# Reading a nanobody interface on a fungal glutaredoxin

The target is a glutaredoxin from Pezizomycotina, a member of a family of small thiol-disulfide exchange proteins. Its site combines the loop and helix start around its CPYC motif, an acidic loop and the following helix, and two serine-bearing segments.

Target sequence: MSAAKTKAQSIIDENPVAVFSKSYCPYCKATKQLLSDAGAKYYTIELDQVDDGADIQAALREINGQSSVPNIYINKKHIGGNSDLQAKKGDLASLLKEAGAV

Starting nanobody: QVQLQESGGGLVQAGGSLRLSCAASGSIGLIYAMDWDRQAPGKQRELVATIANDGTTRYADSVKGRFTISRDNAKNTVYLQMNSLKPEDTAVYYCNADVPIGGNGLELYWGQGTQVTVSS

The two are predicted to dock like this:
């Protein structure tokens, strides 16, 4: 397993909510806003600001089939991107409670 | 879909210069950032230079003062001017771009790469 894949998996496994993000991405900002509005504690890594960001992004494609950002996990389960999270807005409180993120 | 095509690579003597180009086609939408990365044989891919939509640039320490990234928005093309080239700059150079995929996010597209070889 590559170092980047190991790092991506560790982030997923160690955090109730994990957002793989880029700092300039408005869809990533929308995801963070929704999570913050729901009172969630979430981990963010800004892939444009770390040396191994491109490698991590490629590793996520291997893990879950998605190469785009935001790449969102709740309770170790792949949610998808921003539109996927927005579609779960009605269930979000339950998902976050189950994850221990509220 | 977005396609990225690199050009301008080749063989050059140490101390020389090359200019790489990366043309984006297929997408007319907003490109949020474009980067140059490189990969030397047996090494991991590394970021060389980035240019954001607002014109902000960043460079790897190893190329600061020698390489300049620039962008022609009318042509959807990014350039990497490489001066004072060293044998250590020998690598395949890749461009990549972040492009919107509706409301879900940004997708990263990669070019095929162009070889730069710097002889001593």
């Amino acid at each position: 397993m590559s170092a980047a894949k190991t790092k991506a998996q560790s982030i997923i496994d160690e955090n109730p909510v994990a957002v793989f993000s880029k700092s300039y991405c408005p869809y990533c900002k929308a995801t963070k806003q929704l999570l913050s509005d729901a009172g969630a504690k979430y981990y963010t890594i800004e892939l444009d600001q770390v040396d191994d960001g491109a490698d991590i992004q490629a590793a996520l494609r291997e893990i879950n089939g998605q190469s785009s950002v935001p790449n969102i996990y709740i309770n170790k389960k792949h949610i998808g991107g921003n539109s996927d999270l927005q579609a779960k807005k009605g269930d979000l409180a339950s998902l976050l409670k189950e994850a221990g993120a509220v | 879909q977005v396609q990225l095509q690199e050009s301008g690579g080749g063989l050059v003597q140490a101390g020389g210069s090359l200019r790489l180009s990366c043309a984006a086609s297929g997408s007319i939408g907003l490109i949020y950032a474009m980067d140059w990365d490189r990969q030397a044989p047996g090494k991991q891919r590394e970021l060389v230079a980035t240019i954001a939509n607002d014109g902000t640039t960043r460079y790897a320490d190893s190329v600061k003062g020698r390489f300049t990234i620039s962008r022609d928005n009318a042509k959807n093309t990014v350039y990497l001017q490489m001066n004072s080239l060293k044998p250590e700059d020998t690598a395949v150079y890749y461009c990549n771009a972040d492009v919107p995929i509706g409301g879900n996010g940004l997708e990263l597209y990669w070019g095929q790469g162009t070889q730069v070889t710097v002889s001593s």

Numbering runs sequentially along each chain, without an antibody scheme. All structures and binding effects here were inferred by computation, not observed.

## CDR3 and CDR1 at the CPYC motif

The first mutant, L106->V in CDR3, was predicted to be harmful. Leucine had packed against the target's Y24, C25 and Y27 and made a backbone hydrogen bond with V69. Valine gave no reliable pose, perhaps because its shorter, beta-branched side chain fitted this spot poorly.

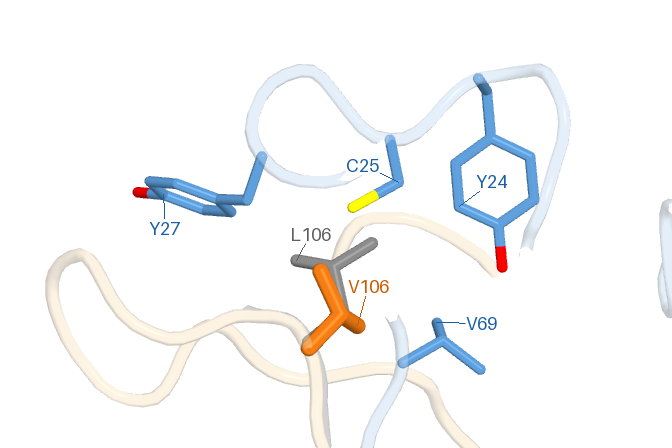
L106->V beside target Y24, C25, Y27 and V69, with the old side chain gray, the new one orange and target residues blue. In every panel, a dashed line is a polar contact in that particular model; the discussion ignores those that don't recur across predictions.

G103->R, also in CDR3, left computed binding about level. Arginine added packing on target Y27 and kept glycine's backbone hydrogen bond to N82, but the one to S83 went, as did binder G102's bond to Y27. Gains and losses may have cancelled.

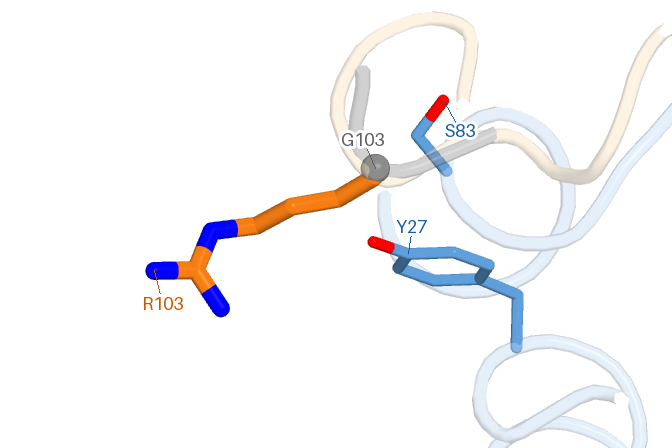
G103->R with target Y27 and S83.

Y32->M in CDR1 with G102->T in CDR3 was predicted to be harmless. Tyrosine had lain against target Y24 and P26, whereas methionine reached only P26. Threonine merely grazed Y27, without glycine's hydrogen bond, and the bonding around S83 rearranged.

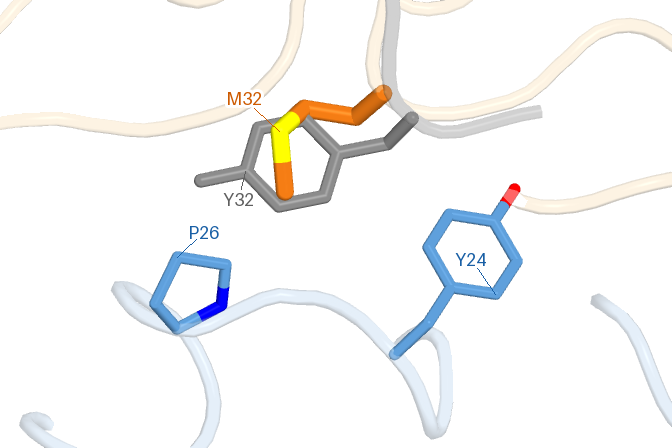
Y32->M with target Y24 and P26.

Y32->I with I101->T in CDR3 also finished about even in the prediction. Isoleucine at 32 kept target Y24 and lost P26, while position 101 gave up only a glancing contact with S68. The ring at 32 seemed replaceable by other hydrophobic groups. The starting design remained the running best.

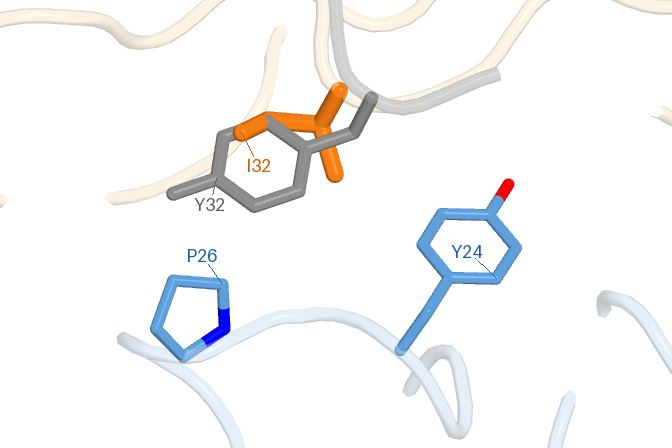
Y32->I with target Y24 and P26.

## CDR3 along K22, S67 and V69

With D98->I and E107->D, both in CDR3, computed binding went down sharply. D98 had formed a salt bridge with target K22 and a hydrogen bond to Y24, and E107 had bonded to S67. Isoleucine cannot pair with a lysine's charge, and aspartate has less reach than glutamate. No dependable pose emerged, so either could have been responsible.

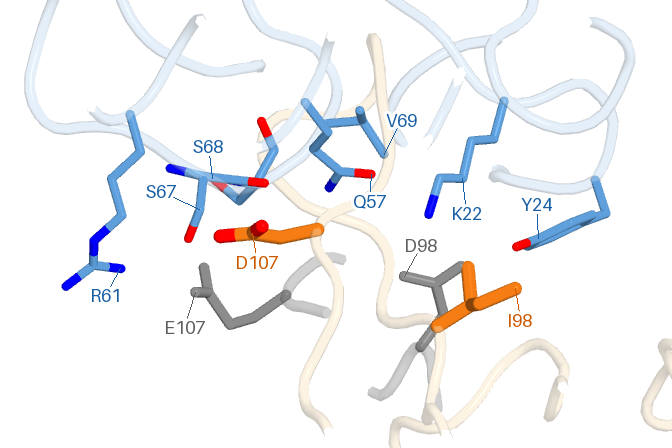
D98->I and E107->D laid onto the earlier pose, near target K22, Y24, S67 and V69.

L106->P with E107->Q made a much poorer predicted binder, again without a trustworthy pose. Proline could have distorted the backbone that paired with target V69, while glutamine removed the charge from the side chain facing S67.

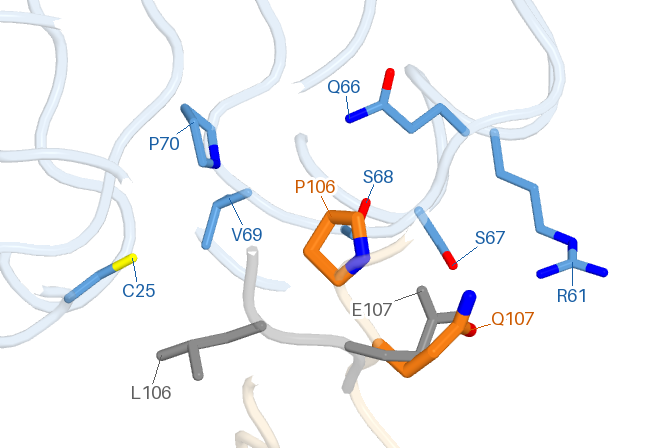
L106->P and E107->Q laid onto the earlier pose, near target C25, S67 and V69.

G105->I with L106->T came out far behind in the prediction. Glycine had skimmed target Y27, V69 and P70, possibly leaving little room for isoleucine, and threonine offered less hydrophobic surface than leucine. The mutant had no convincing pose to test either idea against.

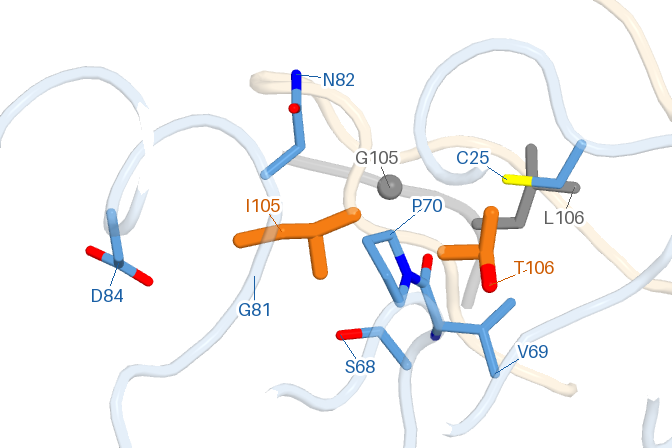
G105->I and L106->T laid onto the earlier pose, near target C25, V69, P70 and N82.

The modelled interaction got weaker with G102->F and L106->M. Methionine preserved the V69 backbone bond and packing on target C25 and Y27, but traded Y24 for P26. Phenylalanine only brushed Y27, and some hydrogen bonds to S83 and D84 disappeared. Binder D35 gained a salt bridge with K22, though binder E46 came close to the like-charged D51. The cost could not be assigned to one substitution.

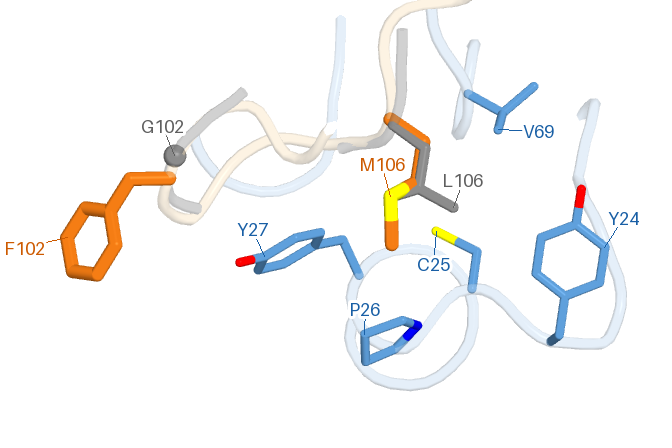
G102->F and L106->M with target Y24, C25, P26, Y27 and V69.

Y32->M with D98->P was predicted to be harmful. Methionine covered both target Y24 and P26, as tyrosine had. Proline still touched Y24 but lost aspartate's hydrogen bond to it and the K22 salt bridge. Since Y32->M had been tolerated in another pairing, D98->P was the likelier cause.

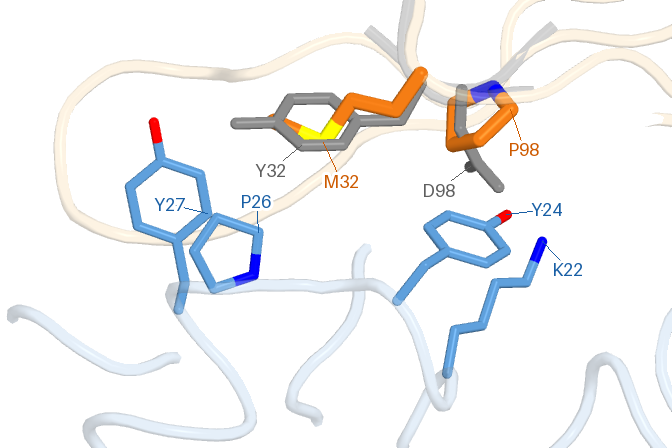
Y32->M and D98->P with target K22, Y24, P26 and Y27.

## Around Y24, Y27 and S83

A52->L in CDR2 with G103->R came out ahead in the prediction. Alanine had made no lasting contact, whereas leucine reached the ring of target Y24. Arginine lay against Y27 and kept the backbone bonds to N82 and S83. G103->R alone had been neutral, which pointed to the new hydrophobic contact, although A52->L was never tested alone. Both substitutions entered the running best.

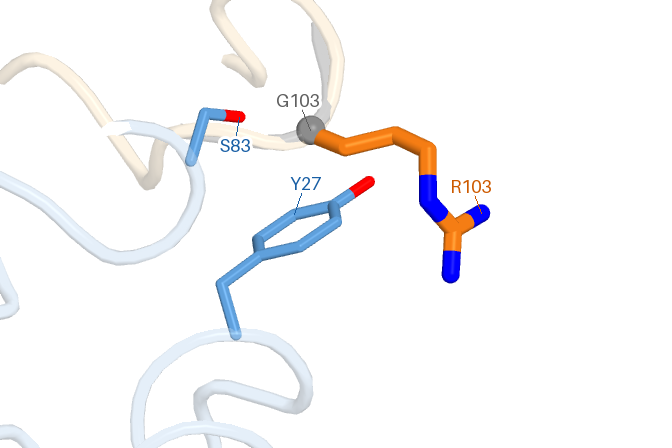
G103->R with target Y27 and S83.

R103->H made little difference to computed binding. Histidine matched arginine's packing on target Y27 and its backbone bonds to N82 and S83, suggesting that a full positive charge was unnecessary. The running best kept arginine.

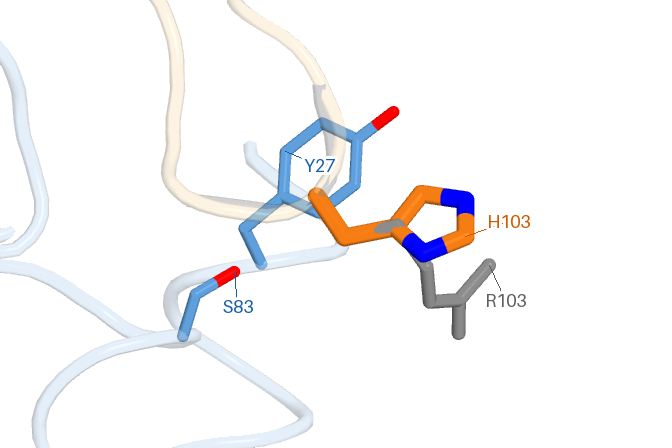
R103->H with target Y27 and S83.

N104->L with L106->N, both in CDR3, was predicted to be very harmful. N104 had hydrogen-bonded along target N82, S83 and D84, which a leucine side chain cannot do, and the new asparagine put a polar amide where leucine had met Y24, C25 and Y27. Both plausibly mismatched their surroundings, and no reliable pose was found.

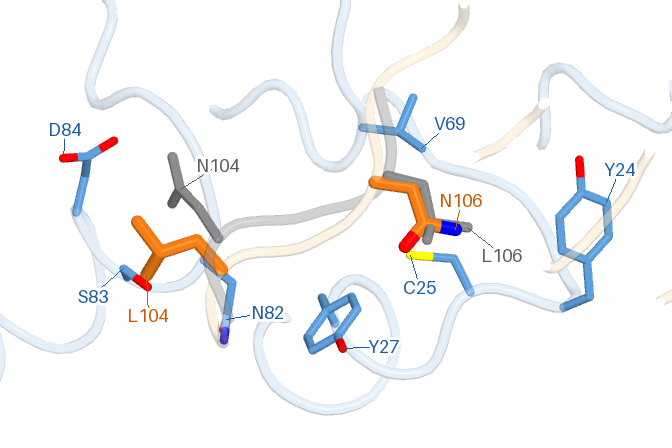
N104->L and L106->N laid onto the earlier pose, near target Y24, C25, Y27, N82, S83 and D84.

## The flanks and middle of CDR3

P100->L with L108->Y gave a better predicted binder. Leucine at 108 had contacted target Q57; the larger tyrosine also reached A54, and its backbone bonded with S67. In the framework, R45 met target D55 and L47 met D48 and D51. Meanwhile, position 100 loosened against Y27, D98 stopped packing on Y24, and N104 lost its bonds to D84. Broader coverage of the helix and acidic loop may have outweighed those losses. Both substitutions were carried forward, their separate effects unknown.

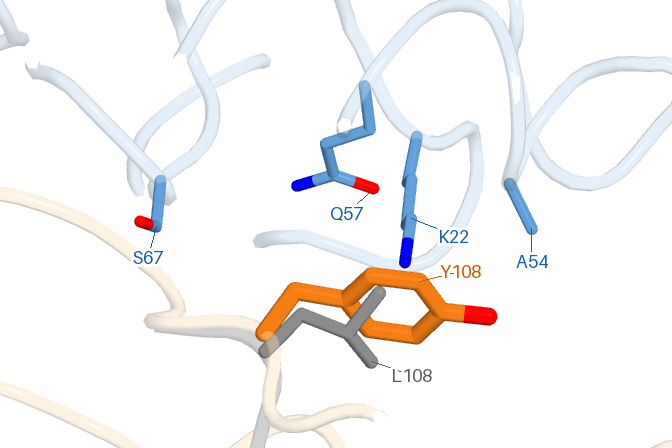
L108->Y with target K22, A54, Q57 and S67.

E107->S alone sent computed binding far down. Glutamate had rested against target S67, but serine scarcely reached S67 or S68, and framework W110 lost its packing on R61. The long acidic side chain may have helped seat this whole edge.

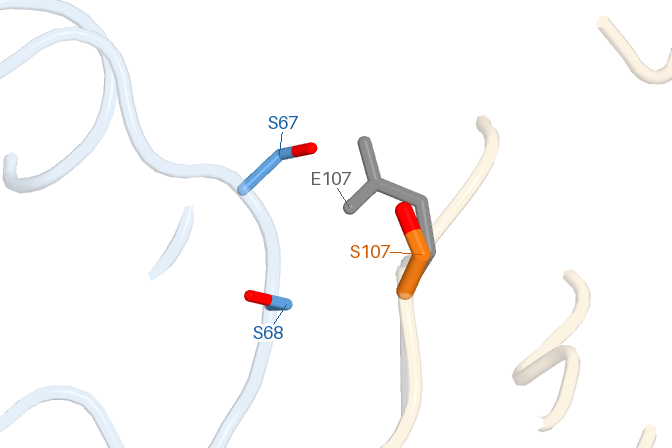
E107->S with target S67 and S68.

With G102->P, the modelled interaction got stronger. Both glycine and proline only grazed target Y27. Binder R103 exchanged packing on Y27 for a backbone hydrogen bond to it, while L47 left D48 and altered its bond to D51. These contacts did not clearly explain the gain, though proline may have stiffened the loop in a useful shape. It joined the running best.

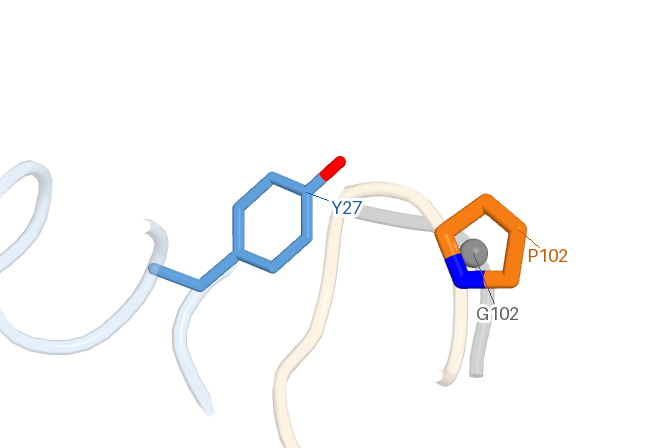
G102->P with target Y27.

R103->S with G105->D came out well behind in the prediction. Serine lost arginine's backbone bonds to target Y27, N82 and S83. Aspartate, replacing a glycine that had lightly touched C25, Y27, V69 and P70, contacted S68 and bonded to the N82 backbone. Binder N104 lost its G81 packing and its backbone pairing with N82. A side chain at 105 may have displaced the loop, but the substitutions were not separated.

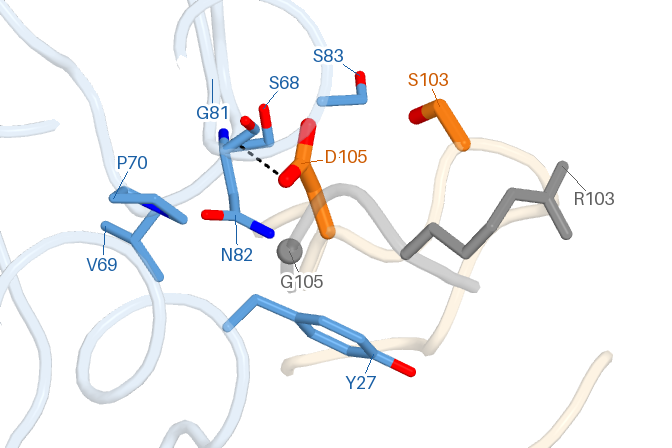
R103->S and G105->D with target Y27, S68, V69, P70, N82 and S83.

## What this glutaredoxin wants from a binder

The best design overall carried A52->L, P100->L, G102->P, G103->R and L108->Y. It was a far better predicted binder than the start, with a confidently modelled interface.

Final nanobody: QVQLQESGGGLVQAGGSLRLSCAASGSIGLIYAMDWDRQAPGKQRELVATILNDGTTRYADSVKGRFTISRDNAKNTVYLQMNSLKPEDTAVYYCNADVLIPRNGLEYYWGQGTQVTVSS

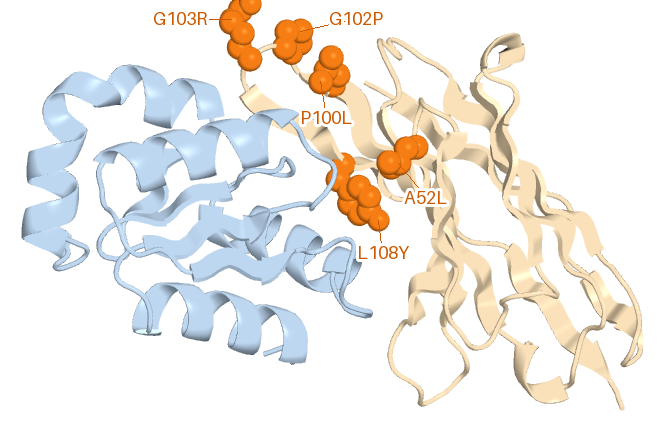
The final complex, with the target pale blue, the binder pale orange and side chains that differ from the start as orange spheres.

The predictions favor a CDR3 anchored by leucine at 106, against target Y24 and C25 with its backbone paired to V69. Around it, they favor aspartate at 98 for K22, asparagine at 104 for the G81 to S83 segment, glycine at 105 and glutamate at 107 for S67. The evidence for 98, 104 and 105 came only from paired substitutions.

They also favor proline at 102 and hydrophobic cover for target Y24 from binder positions 32 and 52. Tyrosine at 108 and W110 covered the helix around A54 and Q57, while binder R45 and R58 formed salt bridges with target D55 and D48. Position 103 accepted glycine, arginine or histidine, apparently working mainly through its backbone.

The changes to avoid, by these predictions, are replacing L106, shortening E107, removing the charge at 98, making 104 hydrophobic and adding a side chain at 105.